Reading substitutions in a minibinder against a bacterial acetyltransferase

The target, a GNAT family acetyltransferase: MRQIEIVQAGIESLEMLMEWRMEVLRHVFVLPEDASIEELERANLRYYRQQIPQGGHVACFARVDGETVGCGGVCIYEEMPSPDNPNGRCAYLMNIYCREPYRHQGIGRVIVRWLVGQALDRGIKKIYLETTDSGRSLYKSVGFQEMKDMMHIVY

The starting 72-residue minibinder: DKEVKKRIKNFGKQIKSLLDNAENPKIKKELDKLDKSFALYAKDLDEEEYPNIDQVIEIFKKEFKKLGYTVQ

Computed backbone of the complex, before any changes:
Amino acid sequence: MRQIEIVQAGIESLEMLMEWRMEVLRHVFVLPEDASIEELERANLRYYRQQIPQGGHVACFARVDGETVGCGGVCIYEEMPSPDNPNGRCAYLMNIYCREPYRHQGIGRVIVRWLVGQALDRGIKKIYLETTDSGRSLYKSVGFQEMKDMMHIVY
Amino acid sequence: DKEVKKRIKNFGKQIKSLLDNAENPKIKKELDKLDKSFALYAKDLDEEEYPNIDQVIEIFKKEFKKLGYTVQ
Repeated sequence: MRQIEIVQAGIESLEMLMEWRMEVLRHVFVLPEDASIEELERANLRYYRQQIPQGGHVACFARVDGETVGCGGVCIYEEMPSPDNPNGRCAYLMNIYCREPYRHQGIGRVIVRWLVGQALDRGIKKIYLETTDSGRSLYKSVGFQEMKDMMHIVY
Repeated sequence: DKEVKKRIKNFGKQIKSLLDNAENPKIKKELDKLDKSFALYAKDLDEEEYPNIDQVIEIFKKEFKKLGYTVQ
């Protein structure tokens, strides 16, 4: 029986973190063939440099039979404390991804559960994400619910 | 800051020396991963500030210790 192993990835794994982050970006966005992504790559490198050492991001990889097949991350940040969130800490899941040959085998769910666990272990209960229709059932299976009281401005 | 940049450069040189002198292929592969990750962390030092450098160096020192190396 194959085992799904989740491994936390810190700054010591920065090369692999960058490789997988750029892979995720290519799969999520349709980029023109001649589009430059160097600024986006540099911005993500700066993000990891700043956030991982200070606990502002927790990243992981999923392995099956010793092969890395997926990744995930949780952005950790602060908002103003309130009765609904007294410590003001927030967790926002991003970068949830599994390579095509390994999809639909429960790996994404294991990644998401692990990341939620990381947030809960840190005392963070305000945990959310942004998803497309295709990801919705996975997140619901972990316990996520729709948020109706959020607004954004479009420019 | 020149002193922070010199610390990063000297630490990077130690990593390169360990990698160059390693004979065990499995250890050499792990050292290569750590070398490349630190190089990415230190890339374009003049354009960015690294307020966590002491913490980052300690993280890498721990990883090298797992492989049997003590790094200054």

The site includes target loop residues I11, E12 and S13, helical L14, E15 and M18, and a helical stretch from L45 to Q54. The binder meets it with helices 2 and 3. All structures and binding effects here are computed predictions, not measurements. Each candidate is compared with the template, the best design so far. Substitutions are always in the binder, and target residues are marked as such.

1. K36, in helix 2, packs against target E15. Would K36→R be likely to compromise the binder's hold? Unlikely; the predicted hold tightens. Arginine keeps the packing and adds a salt bridge to target E15, probably because its broad guanidinium group pairs readily with a carboxylate. L40 also reaches target L45, and N52 hydrogen-bonds to the backbone of target Q50. This becomes the template.

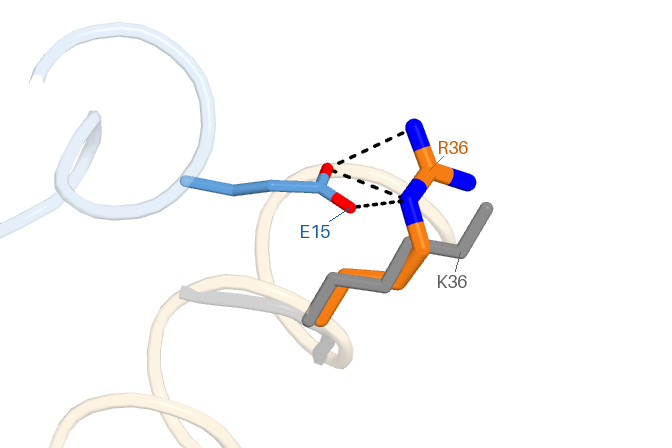
K36→R beside target E15, with the old side chain gray, the new one orange and the target blue. These views use one predicted model apiece and draw its polar contacts as dashes; only those that persist from model to model count as bonds in the text.

2. In helix 2, R36 pairs with target E15, S37 hydrogen-bonds to the backbone of target E12, L14 and E15, and Y41 lies against target I11 and R49. N52, in helix 3, touches target Q50 and P53. How would R36→N, S37→Q, Y41→F and N52→E together change the interaction? They would weaken it greatly, by prediction. No reliable pose emerges. Lost charge pairing or crowding at position 37 could contribute, but neither is isolated.

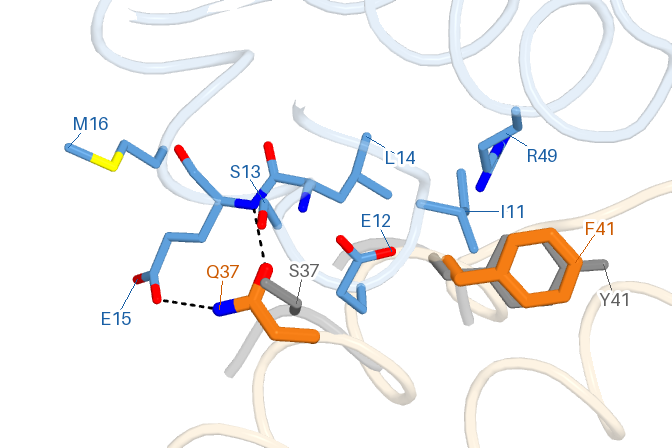
S37→Q and Y41→F near target I11 to M16 and R49.

3. P51, in helix 3, rests on target Q50. Does P51→Q strengthen the hold? No, predicted binding stays roughly level. Glutamine only grazes target Q54. E49 gains a salt bridge to target R49 while N52 loses its hydrogen bond, perhaps an even trade. P51 stays.

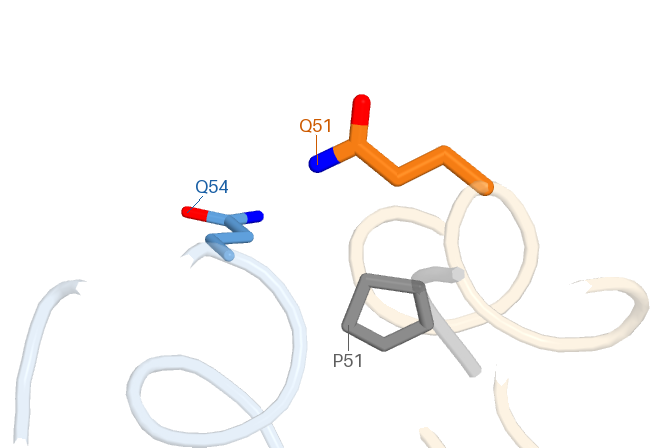
P51→Q near target Q54, with the old binder laid onto the new pose.

4. L40, in helix 2, packs against target L14, E15, M18 and L45, and Y41 against target I11 and R49. In helix 3, Q55 skims target P53 and Q54, and V56 meets target I11 and P53. Is combining L40→Q, Y41→R, Q55→T and V56→A neutral? No, it is predicted to be severely detrimental, leaving no dependable pose. Removing so much nonpolar surface is a plausible cause, though the blame cannot be divided.

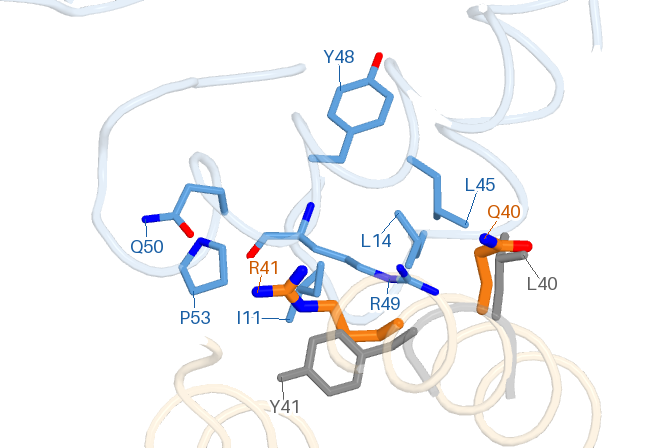
L40→Q and Y41→R laid onto the template's pose, near target I11, L14, L45 and R49.

5. I59, in helix 3, packs against target I11. True or false: I59→L would favor binding. False; it is predicted to disfavor it. Leucine still touches target I11, but P51 and N52 lose their contacts with target Q50. Moving the side chain's branch point may shift how the helix sits.

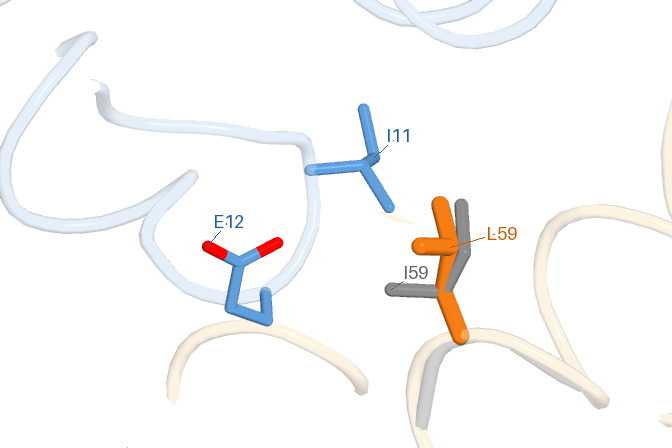
I59→L beside target I11 and E12.

6. F60, in helix 3, covers target I11 and E12. Does F60→N improve binding, or is it a liability? It is a major liability in the prediction. Asparagine loses target I11 and hardly reaches target E12. A small amide presumably cannot replace the ring's broad nonpolar face.

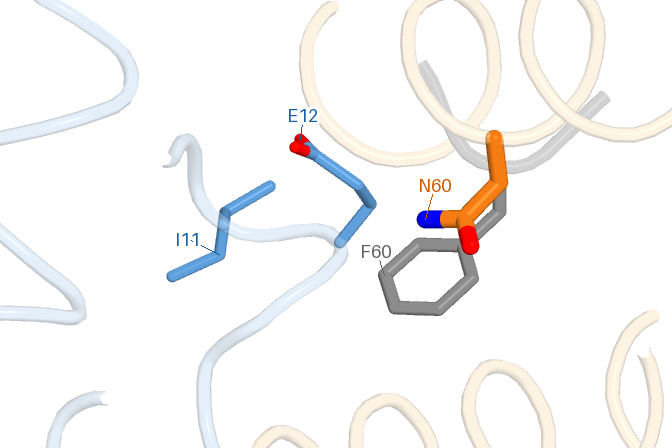
F60→N beside target I11 and E12.

7. Y41 packs against target I11 and R49, and its backbone hydrogen-bonds to the latter. Would Y41→D be likely to compromise the hold? Yes, the predicted loss is large, and no trustworthy pose remains. Although aspartate could in principle pair with arginine, the position seems to need bulk against target I11.

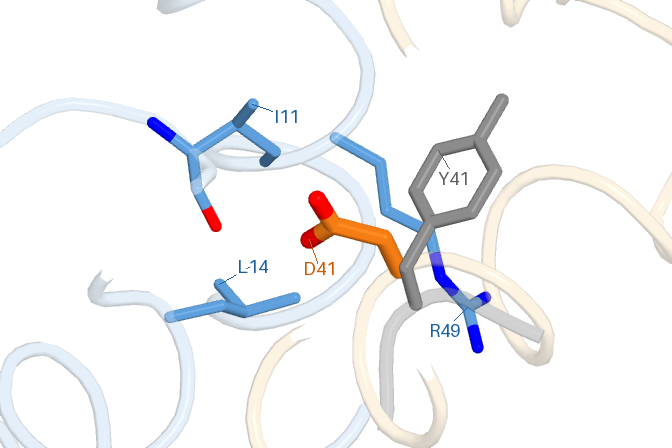
Y41→D laid onto the template's pose, near target I11, L14 and R49.

8. Y50, in helix 3, only brushes target R49. How would Y50→W change the interaction? It likely wouldn't, according to the prediction. Tryptophan finds no lasting target contact, and P51 and N52 let go of target Q50. The position appears peripheral, and Y50 stays.

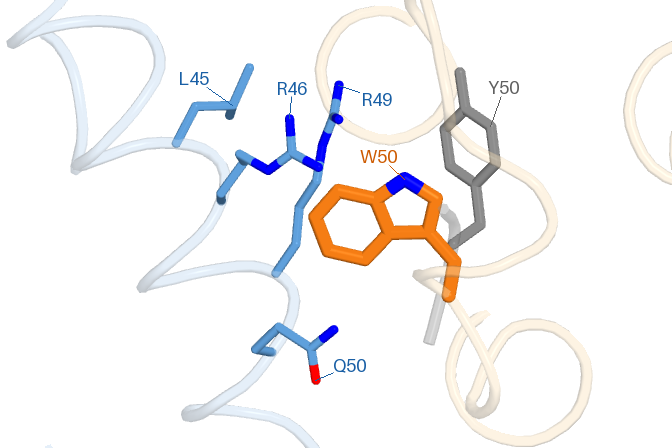
Y50→W near target L45, R46, R49 and Q50.

9. F60 lies over target I11 and the acidic E12. Does F60→R strengthen the hold? No, predicted binding becomes much weaker, with no convincing pose. As with asparagine, losing the ring probably leaves target I11 poorly covered, and a nearby opposite charge does not compensate.

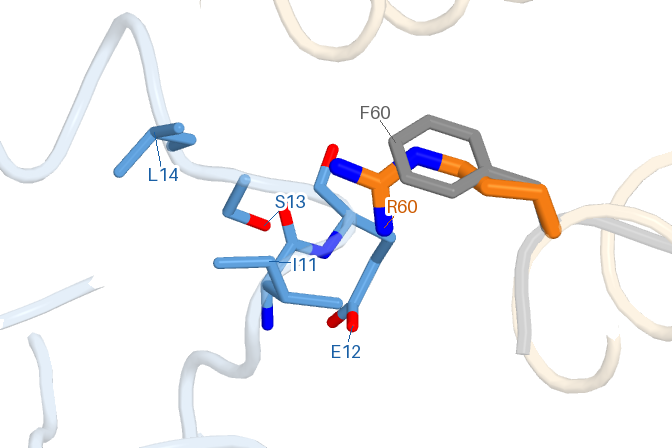
F60→R laid onto the template's pose, near target I11 to L14.

10. V56, in helix 3, touches both target I11 and P53. Is V56→I neutral? No, it is predicted to be detrimental. Isoleucine keeps both partners, but L40 loses target L45, and P51 and N52 lose target Q50. The extra carbon may wedge a snug interface apart.

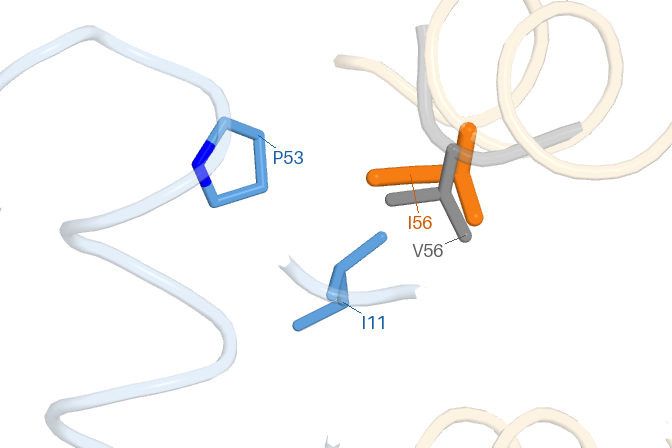
V56→I beside target I11 and P53.

11. Q55, in helix 3, makes only glancing contact with target P53 and Q54. True or false: Q55→K would favor binding. True, as predicted. Lysine packs against target P53, and Y50 settles onto target R49. No new salt bridge appears, so the gain may come from lysine's hydrocarbon stem meeting the proline ring. This becomes the template.

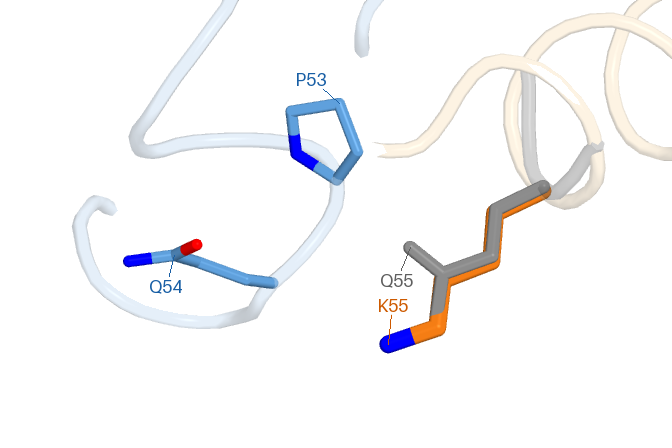
Q55→K beside target P53 and Q54.

12. L34, in helix 2, grazes target E12; L40 packs against target L14, E15, M18 and L45; K55 meets target P53; and F60 covers target I11 and E12. Do L34→V, L40→E, K55→L and F60→H together improve binding, or are they a liability? They are a serious predicted liability, giving no reliable pose. Glutamate among nonpolar residues and beside target E15 is one suspect, but the other substitutions could matter as much.

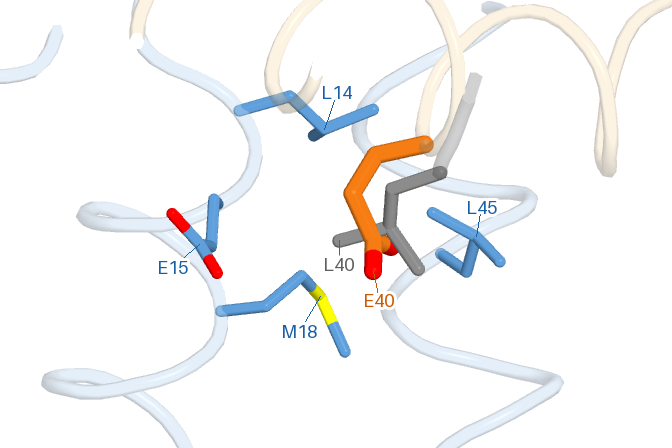
L40→E laid onto the template's pose, near target L14, E15, M18 and L45.

13. N52 hydrogen-bonds to the backbone of target Q50 and rests on target P53. Would N52→L be likely to compromise the hold? Unlikely; the predicted hold stays about the same. Leucine packs against target Q50 and Q54, and E49 forms a salt bridge with target R49, while K43, Y50 and P51 lose packing contacts. Gains and losses seem to cancel, and the template stands.

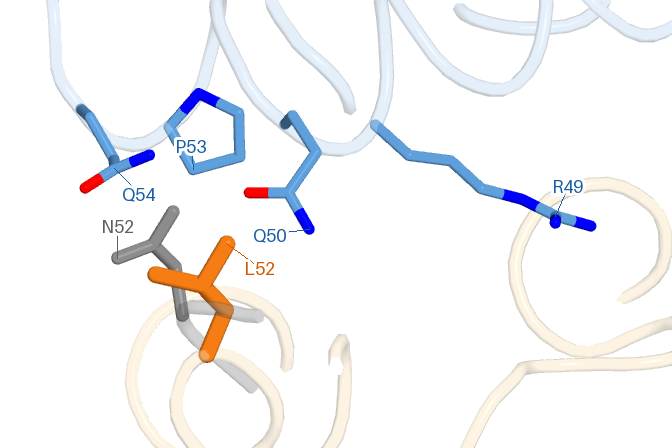
N52→L near target R49, Q50, P53 and Q54.

14. Y41 packs against target I11, L14 and R49. A42 in helix 2 and E49 in helix 3 skim target R49, and F60 covers target I11 and E12. How would Y41→S, A42→G, E49→Y and F60→Y change the interaction? They are predicted to weaken it sharply. Y49 reaches target R46, and Y60 keeps its packing and hydrogen-bonds to the backbone of target I11. S41, however, retains only its backbone hydrogen bond. That lost packing echoes candidate 7, though glycine may also loosen the helix.

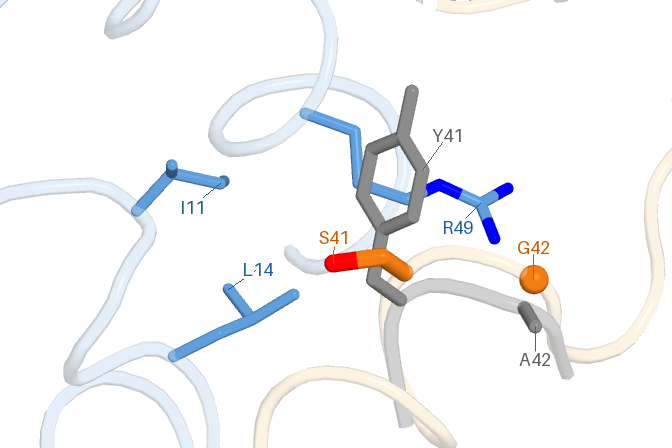
Y41→S and A42→G near target I11, L14 and R49.

15. I59 sits against target I11. Does I59→T strengthen the hold? No, predicted binding remains about where it was. Threonine touches target I11 and E12, while N52 loses its hydrogen bond. Unlike leucine, threonine branches at the same carbon as isoleucine, so shape may matter more here than hydrophobicity. I59 stays.

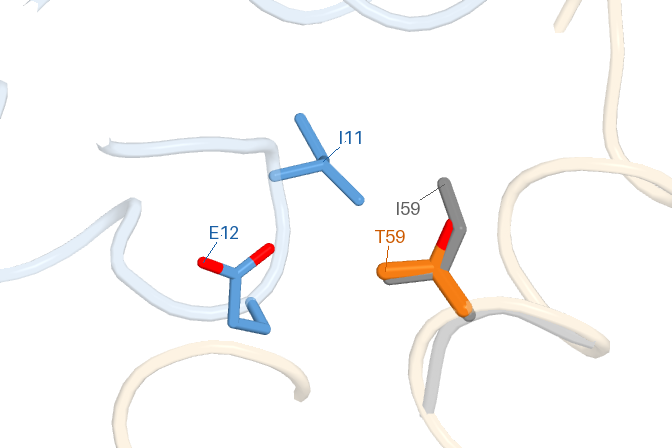
I59→T beside target I11 and E12.

16. K29 in helix 2 and D46 in the following loop have no lasting target contact. D44, ending helix 2, grazes target R42, and N52 touches target Q50 and P53. Is combining K29→A, D44→T, D46→E and N52→L neutral? No, it is predicted to be beneficial. T44 packs against target L45 and R49 and hydrogen-bonds to the latter, while E46 forms salt bridges with target R46 and R49. L52 meets target Q54, A29 remains out of contact, and Y41 and K43 give up backbone hydrogen bonds to target R49. Since N52→L alone changed little, T44 and E46 are plausible contributors, but neither is tested separately. All four carry into the new template.

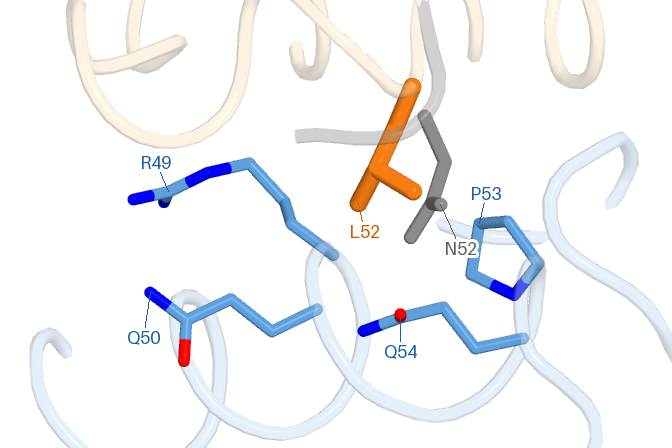
N52→L near target R49, Q50, P53 and Q54.

17. The binder's L45, in the loop, lightly touches target R49. True or false: L45→V would favor binding. False; predicted binding is essentially unaffected. Valine touches just as lightly, and L52 adds contact with target Q50. This side chain probably contributes little, and L45 stays.

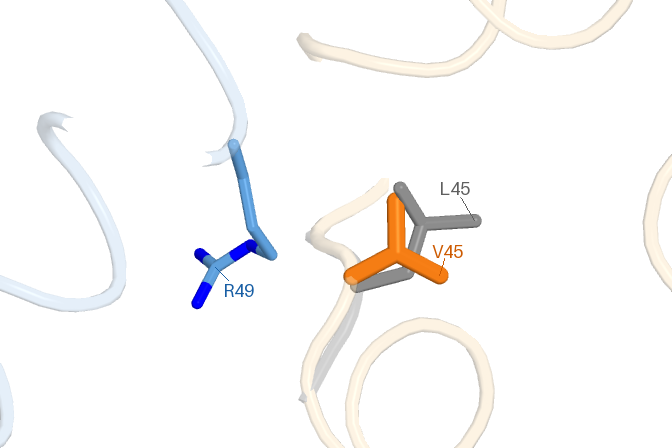
L45→V near target R49.

Candidate 16 is the best design overall. It carries K29→A, K36→R, D44→T, D46→E, N52→L and Q55→K, and is predicted to bind far better than the start, with a confidently modelled interface.

Its sequence: DKEVKKRIKNFGKQIKSLLDNAENPKIKAELDKLDRSFALYAKTLEEEEYPLIDKVIEIFKKEFKKLGYTVQ

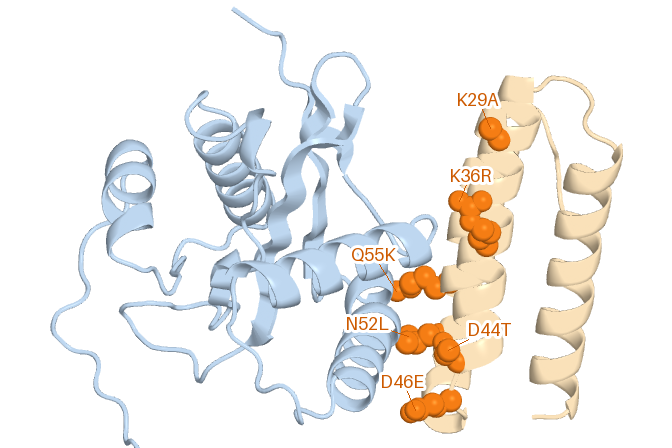
The final complex, with the target pale blue, the binder pale orange and side chains that differ from the start as orange spheres.

The predictions favor a close-fitting nonpolar center. Binder Y41 and F60 supply rings against target I11, supported by a compact V56 and a beta-branched residue at 59. L40 covers target L14 and L45, and S37 hydrogen-bonds to the target backbone, although these two are changed only in combinations.

Around that center, the predictions favor arginine at 36 for target E15 and lysine at 55 for target P53. In the best design, T44 and the acidic E46, E48 and E49 engage the basic patch of target R46 and R49. Positions 45, 50, 51 and 52 tolerate the single substitutions tried.

The predictions argue against replacing the rings at 41 and 60 with small polar or charged side chains, even when an opposite charge lies nearby, and against isoleucine at 56 or leucine at 59.